Nanobody substitutions against a Kp4 domain-containing protein

The target was the killer toxin Kp4 domain-containing protein from Hypocreales.

Target sequence: MKYSVILSFGSLAATTSALGINCRGSFACGGGSGNLINLKSIVDNIQPRDRFYPAQQQIACTGDTCAFFQNGASGTAEQVSADLQALLDHGCKKCGSVPTQPGNNVADGQLTVNYVSHPNCQGAC

Starting nanobody, numbered sequentially along the chain: QVQLVESGGGLVQAGDSLRLACAASGITDNLDVMGWFRQAPGKEREYIARINVRRGKTYYADSVKGRYTISRDNAKNTAYLQMNSLKPEDTANYYCAAEEKNDGFYSDEDDAYWGQGTQVTVSS

Predicted complex (target, then binder):
Amino acid sequence: MKYSVILSFGSLAATTSALGINCRGSFACGGGSGNLINLKSIVDNIQPRDRFYPAQQQIACTGDTCAFFQNGASGTAEQVSADLQALLDHGCKKCGSVPTQPGNNVADGQLTVNYVSHPNCQGAC
Amino acid sequence: QVQLVESGGGLVQAGDSLRLACAASGITDNLDVMGWFRQAPGKEREYIARINVRRGKTYYADSVKGRYTISRDNAKNTAYLQMNSLKPEDTANYYCAAEEKNDGFYSDEDDAYWGQGTQVTVSS
Repeated sequence: MKYSVILSFGSLAATTSALGINCRGSFACGGGSGNLINLKSIVDNIQPRDRFYPAQQQIACTGDTCAFFQNGASGTAEQVSADLQALLDHGCKKCGSVPTQPGNNVADGQLTVNYVSHPNCQGAC
Repeated sequence: QVQLVESGGGLVQAGDSLRLACAASGITDNLDVMGWFRQAPGKEREYIARINVRRGKTYYADSVKGRYTISRDNAKNTAYLQMNSLKPEDTANYYCAAEEKNDGFYSDEDDAYWGQGTQVTVSS
């Protein structure tokens, strides 16, 4: 849970910083090396490149780590490839999230790579 | 809520074995994964191993692969870390972590339950 802990007089609104592109995820992400590189390779080979993925549908999985859109985001395989590259360029190795809208705020939509309890596939979903 | 209590730490000599236990209590019905981390003084917390509660699949950090084994007793809601061939560089505070099922959504380390830690000291 993320929160600002500063409390003061009155109705203090806890100011939470907007979370932008990040390498966060479950502690279970730590069990897989090369997760993002593997996922990028899988998604780069999805055809057609305009194959559409709605929010919360698993797009690709390696082991227990999957890529999927969250917070209302959706997009094509080509867009997922670009988002995965952005995570790699950001320095992420295992898991992370990248905003899908201008403003660098995952709350406005994100592509997520994270551990999931039940991967639907191995490779391209 | 889930509470995690580690036990089994202590002082041992290089080459010895030690078995840590992490007992989970409270509302444990939705636990999905348990794992172990360690933190040596002045260093960042290091991932060691994890086990899927229902599937039993295990994963290990390269630094401990072949020497450590994680297992679980589902009836007791307890995960174990068997540590063999201990070296002085394994000296650390060892923490248990657990996460509940995420239904295909992500969680992060702040959403996990953490134990208080148990100290393992390996002398040469």

All structures and binding changes described here were computed predictions, not laboratory measurements.

1. Gly35Ile + Glu109Phe was predicted to diminish binding greatly relative to the parent sequence (the best design so far, here the starting nanobody). In CDR1, Ile35 pressed against target Phe27, which the glycine had only grazed, while binder Val33 lost contact with that ring. In CDR3, Glu109 had touched Phe27 and made a backbone hydrogen bond with target Gly25, but Phe109 made no lasting contact. Either crowding around Phe27 or the lost bond could have been responsible. Neither substitution was kept.

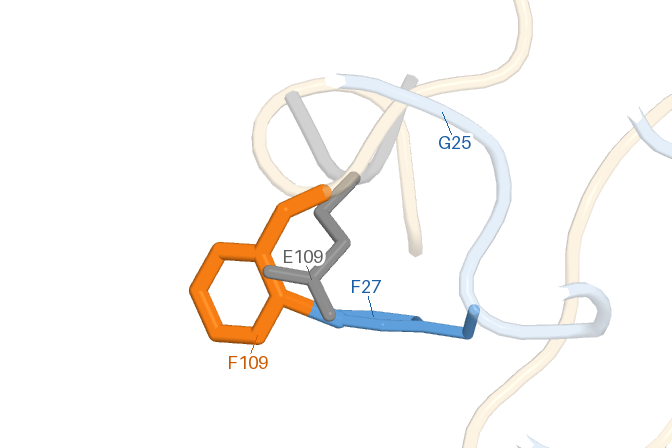
Glu109Phe near target Gly25 and Phe27, with the old side chain in gray, the new one in orange and target residues in blue. Dashes in these pictures mark polar contacts in a single prediction; some don't hold up in repeat predictions, and the text doesn't count them.

2. Arg50Ile + Ala97Val was predicted to boost binding, and this design became the parent sequence. Arg50 in CDR2 had touched target Ala28 and Tyr115, hydrogen-bonded to the Ala28 backbone and formed a salt bridge with target Asp64. Ile50 gave up the polar interactions and rested against Phe27 and Ala28, while Val97 in CDR3 kept the alanine's contact with Phe27. Compact nonpolar side chains plausibly suited this hydrophobic helical patch, although the two contributions could not be separated.

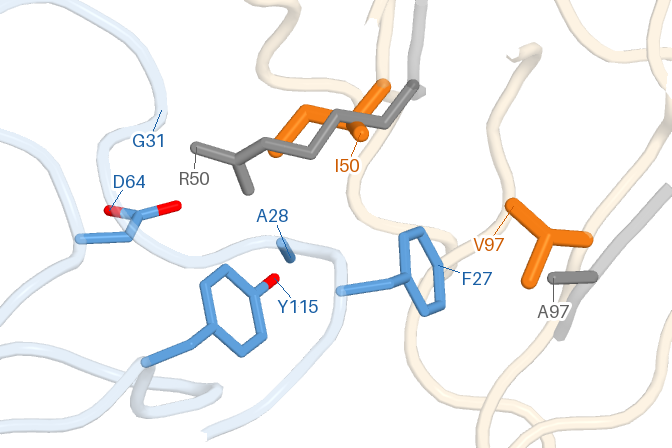
Arg50Ile + Ala97Val with target Phe27, Ala28, Gly31, Asp64 and Tyr115.

3. A boost in binding was predicted for Ile50Asp + Asp103Asn + Ser107Ala, and all three were carried forward. Asp50 only brushed target Phe27, Ala28 and Gly31, so the hydrophobic contact of Ile50 was apparently dispensable. CDR3 position 103 had no consistent contact before or after. Ala107, also in CDR3, retained the backbone hydrogen bond with target Ser26 and made another to target Asn114, and binder Glu99 recovered a bond to the Phe27 backbone. A better-seated CDR3 may have accounted for the gain.

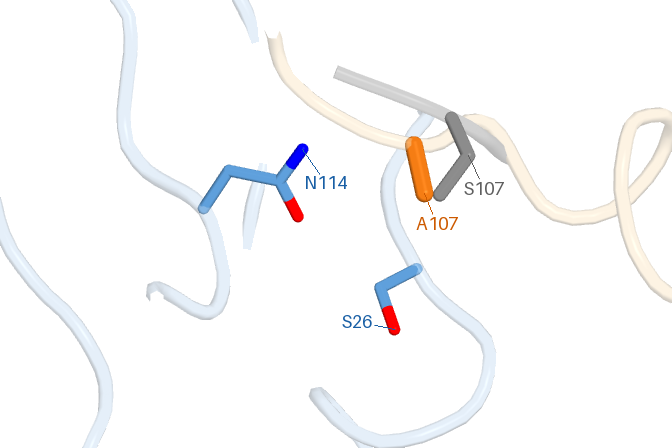
Ser107Ala beside target Ser26 and Asn114.

4. Tyr106Trp + Ala107Tyr left predicted binding about the same, so the parent sequence stayed. Tyr106 in CDR3 had lain against target Gln70 and Asn114, whereas Trp106 reached only Gln70. Tyr107 kept the hydrogen bond to Asn114 but exchanged the backbone bond with target Ser26 for a packing contact. This stretch seemed to have room for larger aromatic rings without benefiting from them.

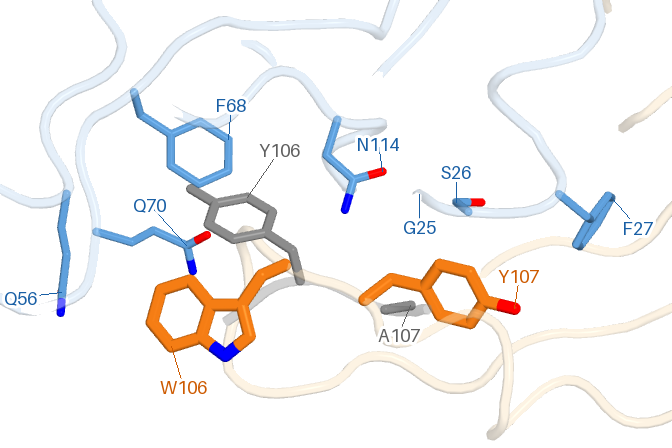
Tyr106Trp + Ala107Tyr with target residues including Ser26, Gln70 and Asn114.

5. Glu99Leu + Glu109Tyr, both in CDR3, was predicted to diminish binding sharply and was dropped. Glu99 had hydrogen-bonded to target Ser26 and the backbone of Phe27. Leu99 touched Phe27 and target Tyr115, but a hydrocarbon side chain cannot form such bonds. Since Tyr109 preserved the backbone bond with target Gly25 and added contact with Phe27, the loss of polar anchoring at 99 was the likelier cause.

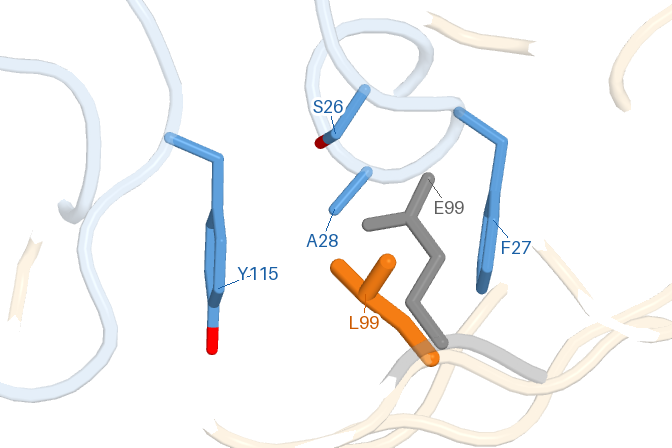
Glu99Leu near target Ser26, Phe27, Ala28 and Tyr115.

6. With Asp32Leu + Asp50Asn + Asp108Trp, predicted binding hardly moved, and the parent sequence was retained. Leu32 in CDR1 lost a hydrogen bond to target Ser117 but lay against it and Tyr115. Asn50 sat closer to target Phe27 and Ala28. In CDR3, Trp108 replaced a salt bridge to target Arg24 with packing against Arg24 and Gly25. The added surface contact may have offset the lost polar interactions.

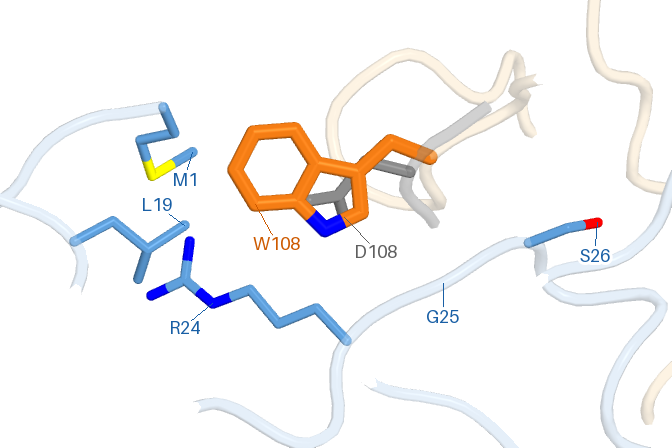
Asp108Trp with target residues including Arg24, Gly25 and Ser26.

7. Val33Trp + Arg55Thr + Glu99Lys was predicted to diminish binding severely and was discarded. Val33 had fitted against target Phe27, Ala28 and Tyr115, Arg55 in CDR2 had paired with target Asp64, and Glu99 had bonded to Ser26 and Phe27. No reliable bound arrangement emerged, so the new contacts were unknown. Added bulk at 33, the removed charge at 55 and the reversed charge at 99 could each have contributed.

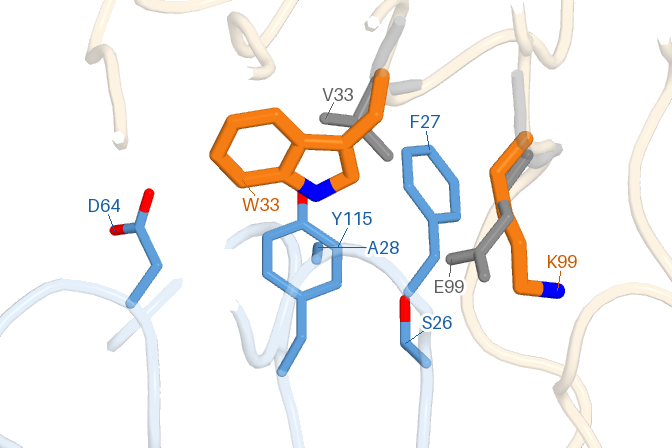
Val33Trp + Glu99Lys with target Ser26, Phe27, Ala28, Asp64 and Tyr115.

8. Essentially no change in binding was predicted for Tyr106Arg + Asp108Glu, which was not adopted. Arg106 touched target Ser26 in place of the tyrosine's partners, Gln70 and Asn114. Glu108, one carbon longer than aspartate, maintained the salt bridge with target Arg24. An aromatic ring at 106 therefore did not appear essential.

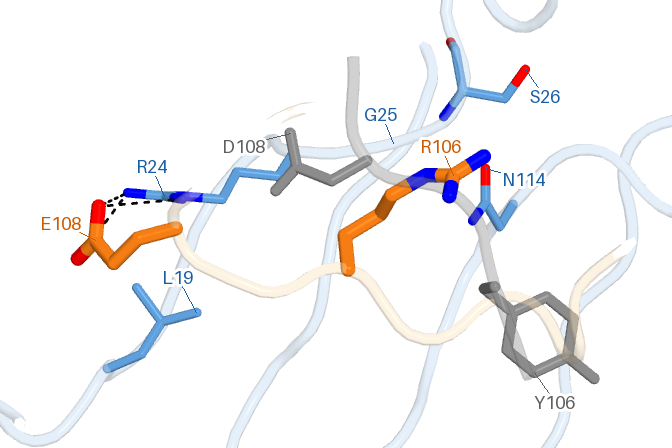
Tyr106Arg + Asp108Glu near target Arg24, Ser26 and Asn114, with the old binder overlaid on the new pose.

9. Val33Ser + Tyr106Lys was predicted to diminish binding, leaving the parent sequence in place. The smaller, polar Ser33 still met target Phe27 but no longer Ala28 or Tyr115, and Lys106 found no steady partner. Binder Glu99 also lost its bond to the Phe27 backbone. New hydrogen bonds from binder Asp32 and Asn102 apparently did not make up for the thinner packing.

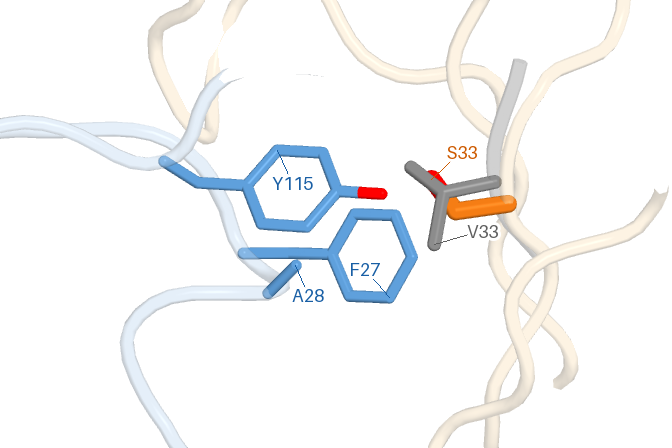
Val33Ser beside target Phe27, Ala28 and Tyr115.

10. Predicted binding was diminished by Gly35Val + Asp108Tyr, and neither was carried forward. Val35 reached target Phe27 and Ala28, but binder Val33 lost Phe27, while binder Ala112 and Trp114 came into contact with it. Tyr108 traded the salt bridge with target Arg24 for packing, much as tryptophan had without a net penalty. Together with design 1, this suggested that a side chain at 35 disturbed the seating of Phe27.

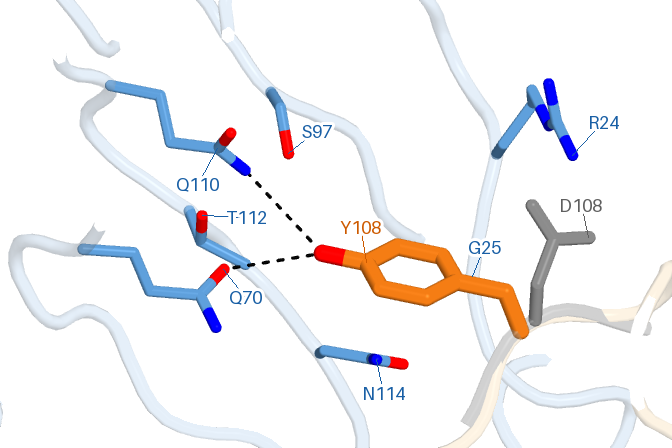
Asp108Tyr with target residues including Arg24, Gly25 and Asn114.

11. Tyr106Trp + Asp108Leu had little effect on predicted binding and did not replace the parent sequence. Trp106 lay against target Ser26 and Asn114, leaving Gln70. Leu108 gave up target Arg24 and only skimmed Leu19, and binder Glu109 lost its backbone bond with target Gly25. The contacts did not explain the lack of a penalty, but neither interaction appeared indispensable.

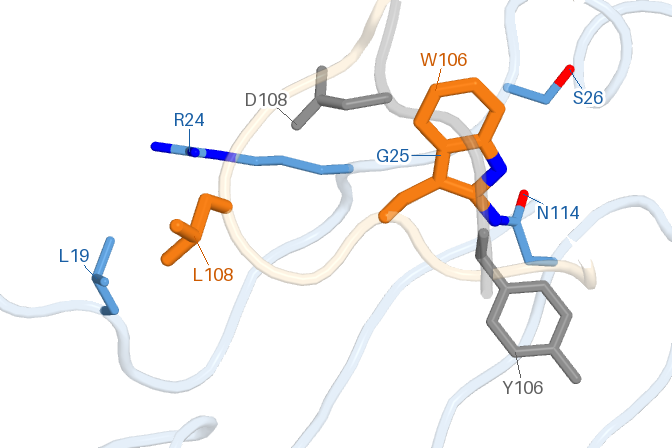
Tyr106Trp + Asp108Leu near target Leu19, Arg24, Ser26 and Asn114, with the old binder overlaid on the new pose.

12. Asp50Glu + Tyr106Ile was predicted to diminish binding and was set aside. The longer Glu50 touched target Ala28 and hydrogen-bonded to the Gly31 backbone, but brought its negative charge close to target Asp64. Ile106 contacted target Gln110 instead of Gln70 and Asn114. Repulsion that the shorter aspartate avoided was a plausible cause, though the change at 106 may have shared the blame.

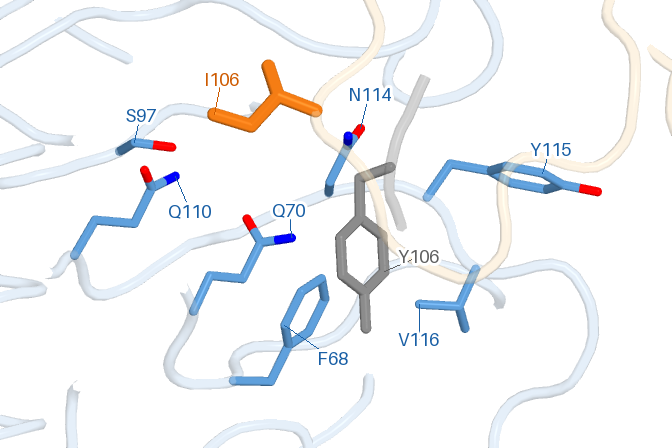
Tyr106Ile with target residues including Gln70, Gln110 and Asn114.

13. Glu99Gln + Lys101Thr, both in CDR3, was predicted to boost binding and became the new parent sequence. The neutral Gln99 preserved the hydrogen bonds to target Ser26 and the Phe27 backbone, suggesting that this site needed a polar group more than a charge. Lys101 had only grazed target Ser117, whereas the compact Thr101 settled against Tyr115. Binder Asp32 lost its bond to Ser117, but binder Asn52 bonded to that residue's backbone, and Asn103 to the backbones of Ser117 and His118. A closer fit along this segment may have produced the gain.

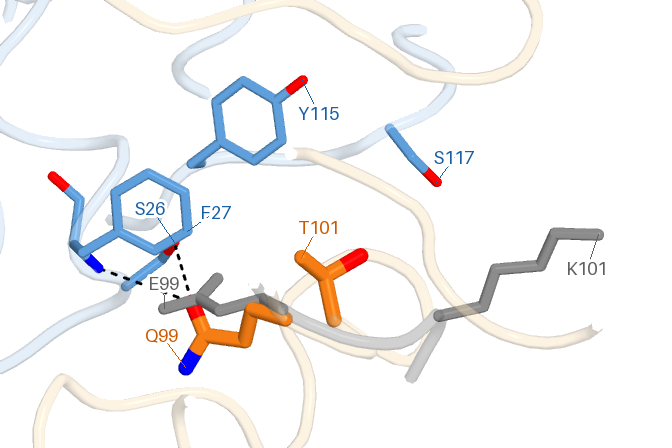
Glu99Gln + Lys101Thr with target Ser26, Phe27, Tyr115 and Ser117.

14. For Asp32Thr + Gln99Val + Gly104Lys, the prediction was greatly diminished binding, and the design was rejected. Thr32 touched target Ser117 as the aspartate had. Val99 retained contact with target Phe27 but lost the glutamine's hydrogen bonds, echoing Leu99. In CDR3, Lys104 lost the backbone bond that glycine had made to target Asn114, perhaps because the loop needed glycine's flexibility. Either loss could have mattered.

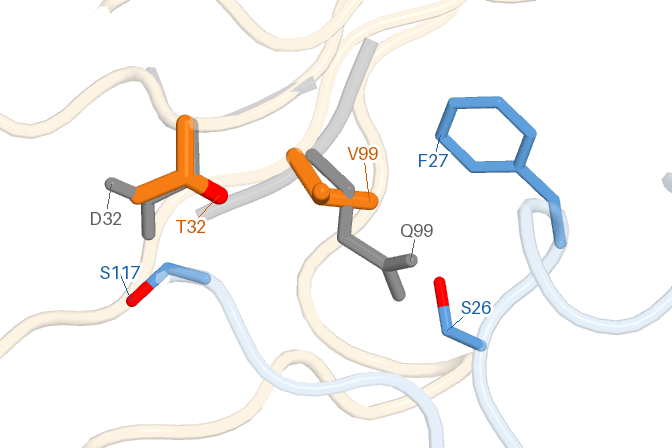
Asp32Thr + Gln99Val near target Ser26, Phe27 and Ser117.

15. Asp50Thr + Val97Tyr was predicted to diminish binding substantially, so the parent sequence stood. Thr50 kept the contact with target Ala28, and Tyr97 still touched Phe27. However, binder Val33 lost both residues, while binder Glu109, Ala112 and Trp114 met Phe27. The shift resembled that seen with Val35 and suggested that the tyrosine overfilled the space around the target's ring.

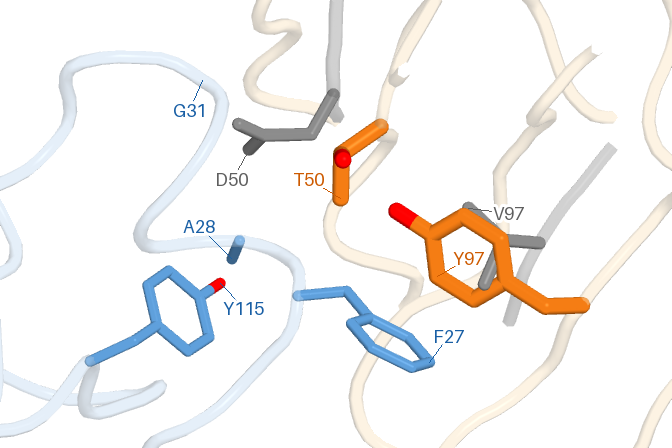
Asp50Thr + Val97Tyr with target Phe27, Ala28, Gly31 and Tyr115.

16. Tyr59Thr + Asp108His + Glu109Asp diminished predicted binding and was not kept. Tyr59 in CDR2 had lain against target Gly31 and Asp64 and hydrogen-bonded to Asp64, but the shorter Thr59 reached only Gly31. His108 touched target Arg24 without a salt bridge, and Asp109 retained the backbone bond with Gly25. Given the earlier tolerance at 108, losing Tyr59 was the more probable cause, despite a new salt bridge between binder Lys57 and Asp64.

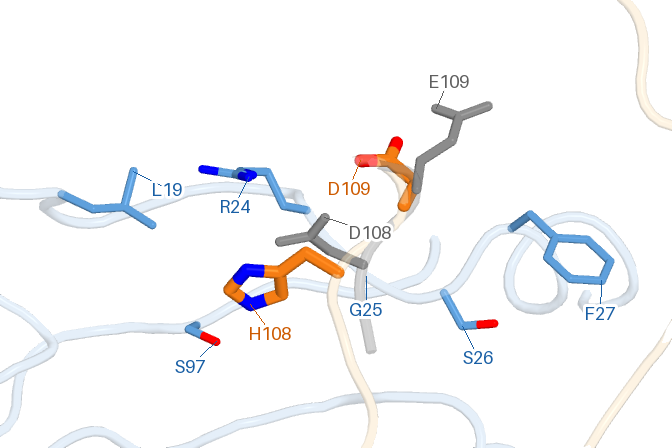
Asp108His + Glu109Asp with target residues including Arg24, Gly25 and Phe27.

Design 13 was the best overall and was predicted to boost binding greatly over the starting nanobody, with a confidently modelled interface. It carried Arg50Asp + Ala97Val + Glu99Gln + Lys101Thr + Asp103Asn + Ser107Ala.

Final sequence: QVQLVESGGGLVQAGDSLRLACAASGITDNLDVMGWFRQAPGKEREYIADINVRRGKTYYADSVKGRYTISRDNAKNTAYLQMNSLKPEDTANYYCVAQETNNGFYADEDDAYWGQGTQVTVSS

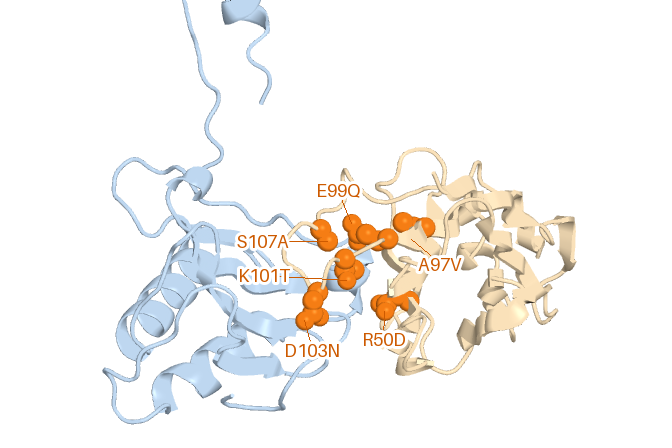
The whole final complex, with the target in pale blue, the binder in pale orange and side chains that differ from the start as orange spheres.

The predictions favored a snug, uncrowded site for target Phe27 and Ala28, formed by binder Val33, framework Phe37 and Val97, with glycine left at 35. Position 99 called for glutamine or glutamate to hydrogen-bond with target Ser26 and the Phe27 backbone. Binder Arg55 and Tyr59 held target Asp64, while Thr101, Asn103, Gly104 and Ala107 followed the target from Asn114 to His118, largely through hydrogen bonds involving the backbone. Position 50 accepted aspartate, asparagine or isoleucine, and positions 106 and 108 tolerated several replacements without gain.

Because substitutions were always combined, individual effects remained inferences. On that basis, the predictions argued against extra bulk at 35, an aromatic ring at 97 or 109, tryptophan or serine at 33, nonpolar or basic residues at 99, a long acidic side chain at 50, and shortening Tyr59.